Nanobody variants against 7,8-dihydroneopterin aldolase

The site on this Bacteroidota/Chlorobiota 7,8-dihydroneopterin aldolase poses a problem of mixed chemistry. Its helices and loops set several arginines among acidic and hydrophobic side chains, so a binder has to cover nonpolar surface while accommodating charges of both signs. All structures and binding outcomes here are computed predictions, not measurements.

Target sequence: MSLGTVRLINAVFYAHHGVMQEEHRIGGRYEVDVSVDLDFKAAAESDDLSRTVDYERIYRLVQELVTRNRFYLIEKLAYLIAQRVLDAYACVQGIEVTVRKPNPPVGGPCDRAEAVYRYRRVGEPA

Starting nanobody: EVQLVESGGGVVQPGGSLRLSCAASGFKFSNYDMSWVRQAPGKGPEWVSSINLGGDITYYADSVKGRFTISRDNSKNTLYLQMNSLRPEDTALYYCAREVLGGELDFGKSSQGTLVTVSS

The two are predicted to dock like this:
Amino acid sequence: MSLGTVRLINAVFYAHHGVMQEEHRIGGRYEVDVSVDLDFKAAAESDDLSRTVDYERIYRLVQELVTRNRFYLIEKLAYLIAQRVLDAYACVQGIEVTVRKPNPPVGGPCDRAEAVYRYRRVGEPA
Amino acid sequence: EVQLVESGGGVVQPGGSLRLSCAASGFKFSNYDMSWVRQAPGKGPEWVSSINLGGDITYYADSVKGRFTISRDNSKNTLYLQMNSLRPEDTALYYCAREVLGGELDFGKSSQGTLVTVSS
């Protein structure tokens, strides 16, 4: 049994997260990757959407979570996105969510900060 | 399992007020937007109000705007609907739901709703 991967790469949103008042008032750019591992062999063999993940629905979920909330931490966004995708798709065996924040307020030159949340479901006992 | 238990309904005269509650269990309440939906006897369901994860962004149907207030207490896993200036057309069975993938509503297992009757 082999796992395949379905990804959304660099979904871009403008939202109002962060610890700084200016970030909450003006907003900023946020970049999201979602990578899910699942066995999609049956879906691929039968061309059956019901046996895999729908990346358009995952995109809309990410969009809603990122744009309809205001959090201090990009770790919270990464964690929340992962939890919601795992809850929606029992077939997902593993997930990696990356949230990137360009021009982070770190007191010096820095292109981006990112949080990466990884989770893999515990396998069945033998 | 998702469980959503509505309460606070009753019989009230026009112009009166009621406060509905929805107790949530079986999921992480703070991870989901929540909604109220009502169904009048013999009619289809009608969306009433929605609230985001933190409770700071709220939405209302035009028919209830200015009269109803949605709120949530994430520490108590409870959703609320304060209903003021009630009218006979507000008579309905009221349900809460969590919003899932694609904006779909999940009413949970064994939800019965709470009945609001505005009599005149």
């Amino acid at each position: 049994m082999s796992l395949g991967t379905v990804r959304l790469i660099n979904a871009v949103f403008y939202a109002h997260h962060g610890v700084m008042q200016e970030e909450h008032r003006i907003g900023g750019r946020y970049e999201v990757d979602v990578s899910v591992d699942l066995d999609f062999k049956a879906a691929a063999e039968s061309d059956d959407l019901s046996r895999t993940v729908d990346y358009e629905r995952i995109y809309r979920l990410v969009q809603e979570l990122v744009t309809r909330n205001r959090f201090y931490l990009i770790e919270k966004l990464a964690y929340l996105i992962a939890q919601r995708v795992l809850d929606a798709y029992a077939c997902v065996q593993g997930i990696e969510v990356t949230v990137r924040k360009p021009n982070p307020p770190v007191g010096g030159p820095c292109d981006r900060a990112e949080a990466v949340y990884r989770y893999r479901r515990v396998g069945e006992p033998a | 399992e998702v469980q959503l238990v509505e309460s606070g309904g009753g019989v009230v005269q026009p112009g009166g007020s009621l406060r509905l509650s929805c107790a949530a269990s079986g999921f992480k309440f703070s991870n989901y937007d929540m909604s109220w939906v009502r169904q009048a006897p013999g009619k289809g369901p009608e969306w009433v109000s929605s609230i985001n994860l933190g409770g700071d962004i709220t939405y209302y149907a035009d028919s209830v705007k200015g009269r109803f207030t949605i709120s949530r207490d994430n520490s108590k896993n409870t959703l609320y609907l304060q209903m003021n200036s009630l009218r006979p057309e507000d008579t309905a069975l009221y349900y809460c739901a969590r919003e899932v993938l694609g904006g779909e509503l999940d009413f949970g297992k064994s939800s019965q709703g709470t009945l609001v009757t505005v009599s005149s």

Numbering runs sequentially along each chain and follows no antibody scheme. Each mutation is made in the nanobody, on the best design so far, called the baseline.

1. The Arg98Asp variant is predicted to be a far weaker binder than the baseline. Arg98 forms a salt bridge with target Asp87, whereas the variant has no reliable placement on the target. The likely cause is that an attractive pair becomes two opposing carboxylates. Arg98 stays.

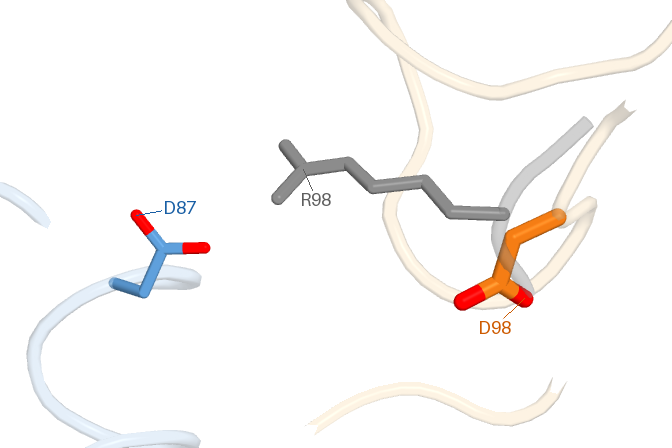
Arg98Asp laid onto the earlier pose near target Asp87, with the old side chain gray, the new one orange and target residues blue. Dashes in these pictures mark polar contacts in a single prediction; a bond that most other predictions lack is treated as absent in the text.

2. Tyr32Gln strongly disfavors predicted binding. Tyr32 rests against target Arg84 and hydrogen-bonds to Asp87; with glutamine, the binding geometry becomes uncertain. Glutamine can form hydrogen bonds too, but probably cannot replace the ring's reach and flat surface. Tyr32 is kept.

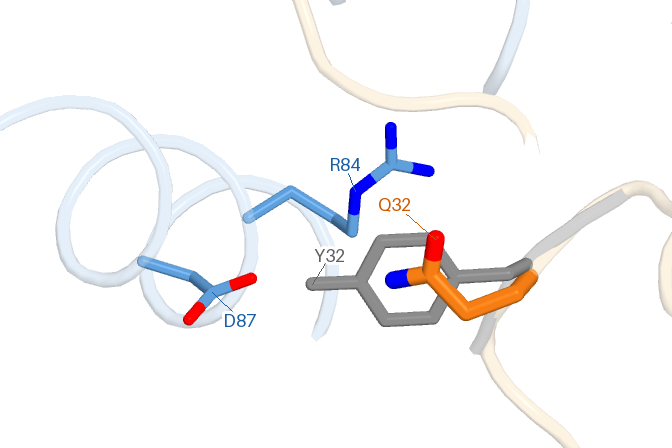
Tyr32Gln laid onto the earlier pose, with target Arg84 and Asp87.

3. The Asp56Gln variant is expected to bind much worse. Asp56 only grazes target Arg70, yet no dependable complex emerges without it. Its negative charge may help near this arginine-rich surface, but the contacts do not explain so large a loss. The baseline stands.

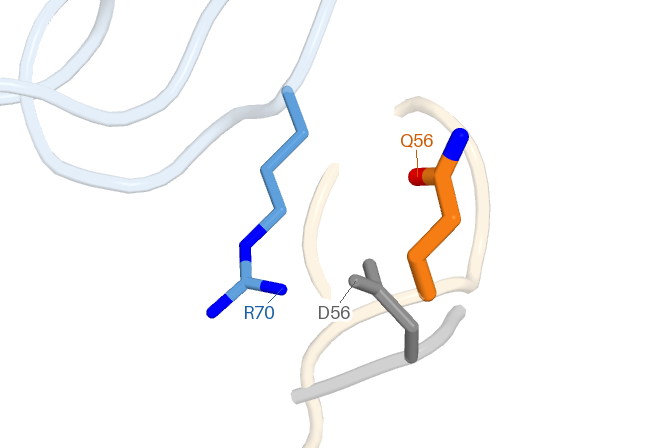
Asp56Gln beside target Arg70.

4. Asn31Tyr appears beneficial to predicted binding. Like asparagine, tyrosine contacts target Leu80 and makes a backbone hydrogen bond to Arg84. It adds packing against target Tyr79 and Gln83 and a hydrogen bond to Tyr79. The broader coverage plausibly outweighs a lost contact between binder Leu53 and target Leu80. Tyr31 enters the baseline.

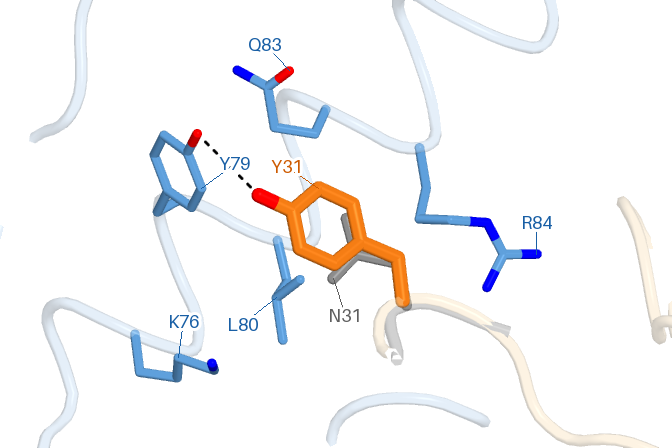
Asn31Tyr with target Tyr79, Leu80, Gln83 and Arg84.

5. The computed affinity of Ile57Tyr comes out about even with the baseline. Isoleucine hardly reaches target Arg68 and Arg70, while tyrosine lies against the first and hydrogen-bonds to the second. Binder Asn52 also gains a hydrogen bond to target Asn69. These additions bring no clear benefit, and Ile57 stays.

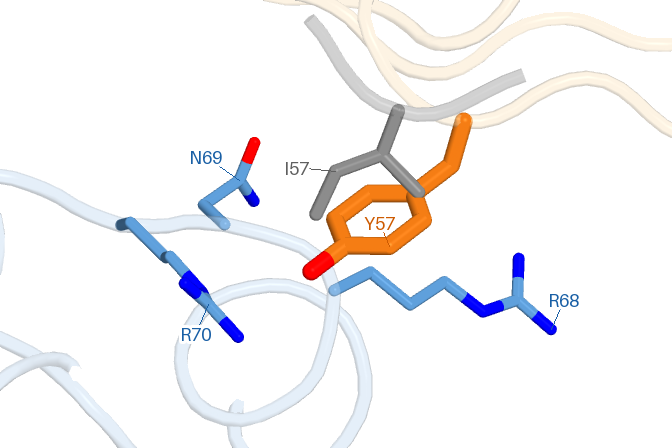
Ile57Tyr with target Arg68, Asn69 and Arg70.

6. Effect on affinity, Leu101Glu: essentially none expected. Leucine contacts target Arg57, Leu61, Ala88 and Tyr89. Glutamate keeps the first two and trades a backbone hydrogen bond to Arg57 for a salt bridge. Elsewhere, binder Leu53 regains target Leu80, and a backbone hydrogen bond forms from binder Gly102 to target Glu64 as one from binder Glu99 to target Arg84 disappears. Charge pairing may roughly offset the lost packing. The baseline is unchanged.

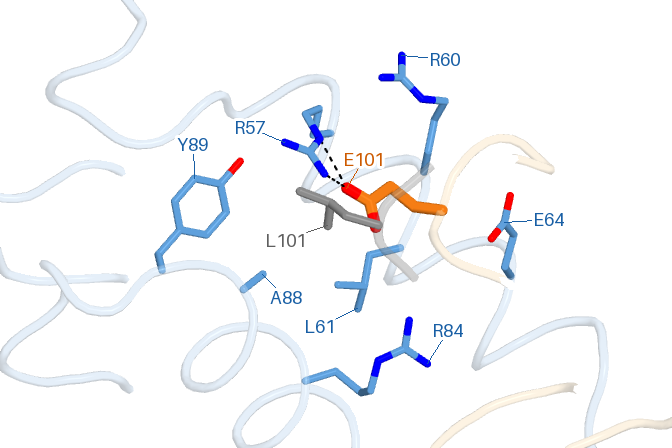
Leu101Glu with target Arg57, Leu61, Ala88 and Tyr89.

7. The Leu101Phe variant is modelled as a stronger binder than the baseline. Phenylalanine keeps all four of leucine's packing partners, and its backbone hydrogen bond moves from target Arg57 to Arg60. Target Glu64 gains a backbone hydrogen bond from binder Gly102, but also meets the like-charged binder Asp33. The larger ring probably fills this partly hydrophobic patch better. Phe101 is carried forward.

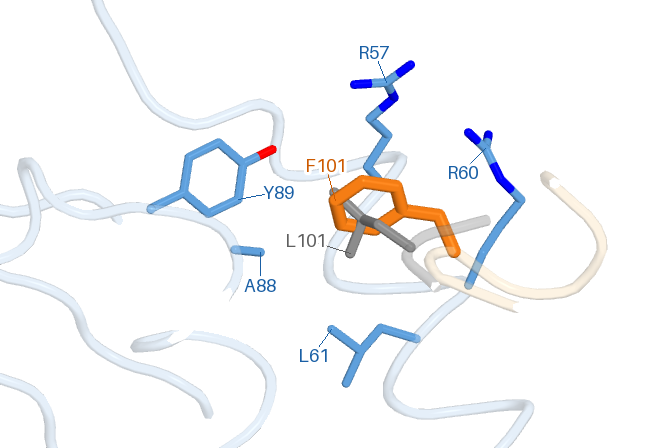
Leu101Phe with target Arg57, Arg60, Leu61, Ala88 and Tyr89.

8. Gly102Glu disfavors predicted binding. Glycine's backbone hydrogen bond to target Glu64 gives way to side-chain contact with Arg60 and Glu64, bringing two acids together. Binder Glu99 loses a salt bridge to target Arg68, and binder Phe101 its bond to Arg60. Repulsion and crowding may both contribute. Gly102 stays.

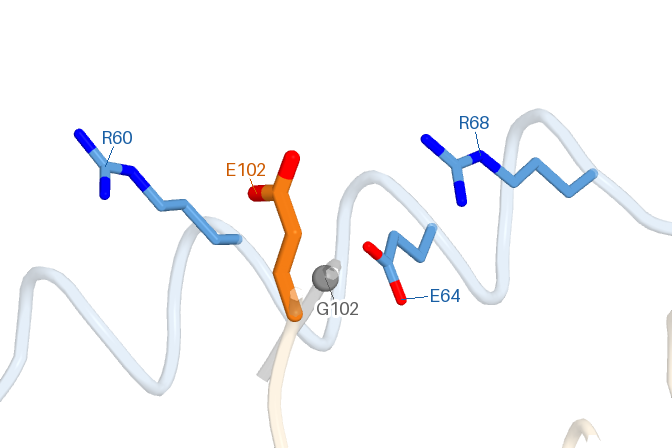
Gly102Glu with target Arg60, Glu64 and Arg68.

9. The Gly54Phe variant is expected to bind far worse. Glycine just brushes target Asn69, and the variant cannot be placed with confidence. There may be no room for a ring, or the loop may need glycine's backbone freedom. The mutation is dropped.

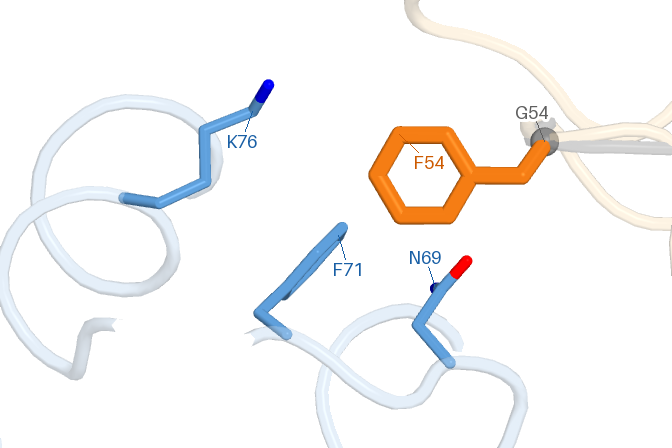
Gly54Phe laid onto the earlier pose, with target Asn69, Phe71 and Lys76.

10. Tyr31Glu appears highly detrimental to computed binding. In this baseline, Tyr31 covers target Leu80 and Gln83 and keeps its backbone bond to Arg84. Glutamate yields no trustworthy arrangement, perhaps because a carboxylate is costly to bury against leucine, even with an arginine nearby. Tyr31 remains.

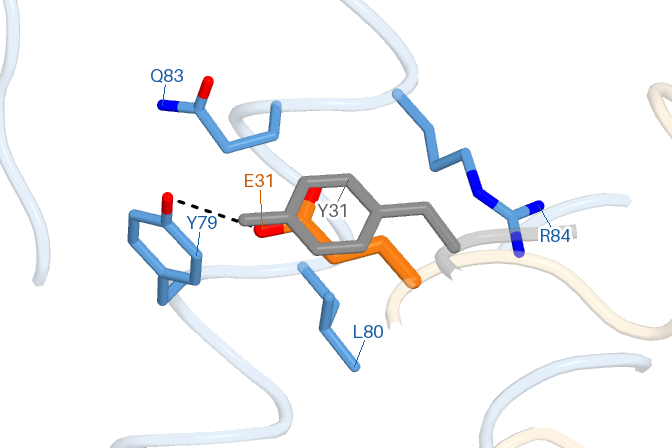
Tyr31Glu with target Tyr79, Leu80, Gln83 and Arg84.

11. The predicted affinity of Leu53Tyr comes out far behind the baseline. Leucine nestles against target Asn69 and Phe71, while tyrosine leaves the binding mode unresolved. A longer, rigid side chain may not fit here. Leu53 is retained.

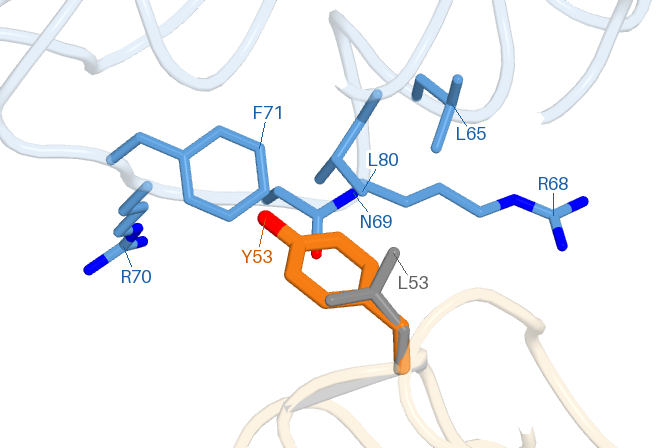
Leu53Tyr laid onto the earlier pose, with target Leu65, Asn69, Phe71 and Leu80.

12. Expected effect on affinity, Leu53His: strongly detrimental. Leucine's contacts with target Asn69 and Phe71 again give way to an uncertain complex. Histidine is smaller than tyrosine, so the two results suggest that shape or polarity matters beyond size. Leu53 stays.

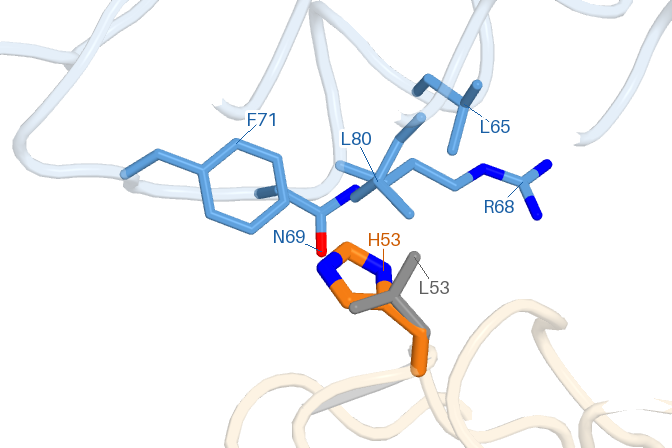
Leu53His laid onto the earlier pose, with target Leu65, Asn69, Phe71 and Leu80.

13. The Asp33Tyr variant is predicted to be a weaker binder than the baseline. Aspartate forms a salt bridge with target Arg68 but sits close to acidic Glu64. Tyrosine touches both and hydrogen-bonds to target Asn69 and the Glu64 backbone. Binder Leu53 shifts from target Phe71 to Leu65 and Leu80, adding a backbone bond to Asn69, while binder Phe101 and Glu104 lose their bonds to target Arg60. The bulky ring may unsettle the wider interface, and it is not adopted.

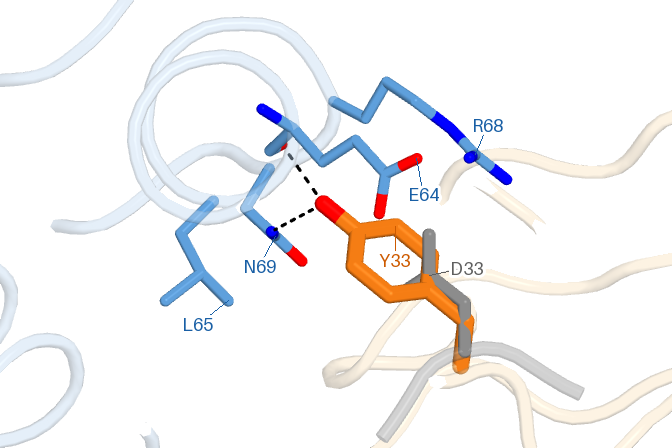
Asp33Tyr with target Glu64, Leu65, Arg68 and Asn69.

14. Tyr32Trp strongly disfavors modelled binding. Tryptophan preserves the contact with target Arg84 and the hydrogen bond to Asp87, and binder Asp33 gains a salt bridge to Arg84. However, binder Glu99 and Phe101 lose their backbone bonds to target Arg84 and Arg60, respectively. The larger ring may displace that binder loop, though the contacts only partly explain the drop. Tyr32 is kept.

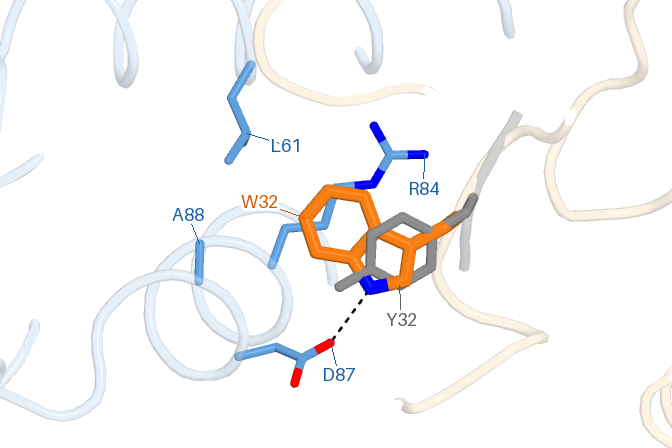
Tyr32Trp with target Leu61, Arg84, Asp87 and Ala88.

15. The Asp33Asn variant is expected to bind better. Asparagine gives up the salt bridge to target Arg68 but still touches it, and a hydrogen bond replaces the like-charge encounter with Glu64. Binder Leu53 gains contact with target Leu65 and a backbone bond to Asn69. Tyrosine also removes the charge and brings those Leu53 contacts, so the benefit probably depends on keeping aspartate's compact shape. Asn33 joins the baseline.

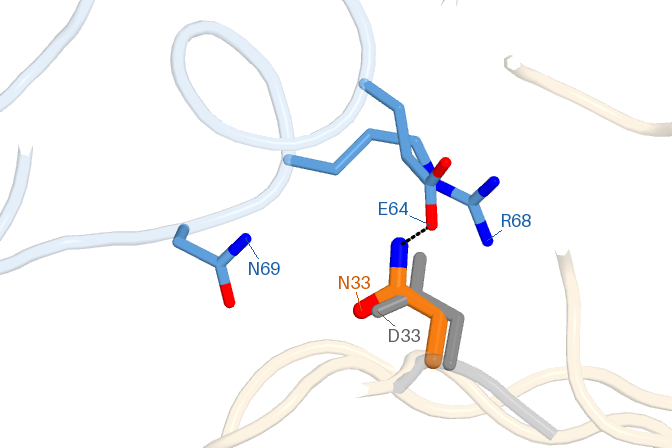
Asp33Asn with target Glu64, Arg68 and Asn69.

The best design is Asn31Tyr + Asp33Asn + Leu101Phe. It is predicted to bind far better than the starting nanobody, with moderate confidence in the modelled interface.

Final sequence: EVQLVESGGGVVQPGGSLRLSCAASGFKFSYYNMSWVRQAPGKGPEWVSSINLGGDITYYADSVKGRFTISRDNSKNTLYLQMNSLRPEDTALYYCAREVFGGELDFGKSSQGTLVTVSS

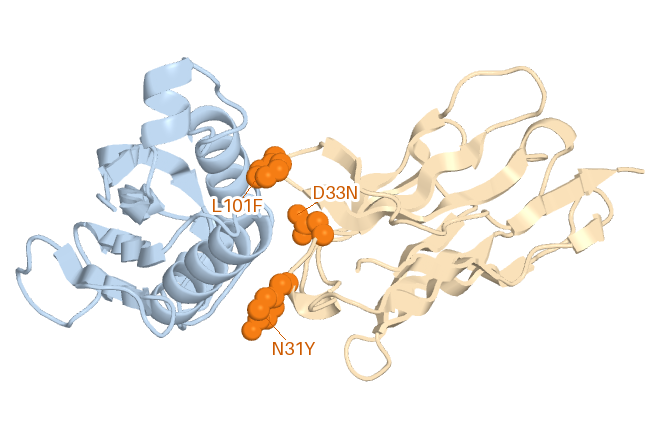
The final complex, with the target pale blue, the binder pale orange and the side chains changed by Asn31Tyr + Asp33Asn + Leu101Phe as orange spheres.

For this target, the predictions favor aromatic coverage of two patches: binder Tyr31 over target Leu80 and Gln83, and binder Phe101 over target Arg57, Leu61, Ala88 and Tyr89. They also favor keeping binder Tyr32 and Arg98 paired with target Asp87, a compact neutral amide at position 33, and aliphatic leucine at 53. In the final model, binder Glu99 pairs with target Arg68, and binder Glu104 with target Arg57 and Arg60.

Despite those arginines, the predictions argue against acids at binder positions 31, 33, 98 and 102, although they prefer the existing Asp56 to glutamine. They also discourage rings at 33, 53 and 54 and a larger ring at 32, and favor leaving glycine at 54 and 102.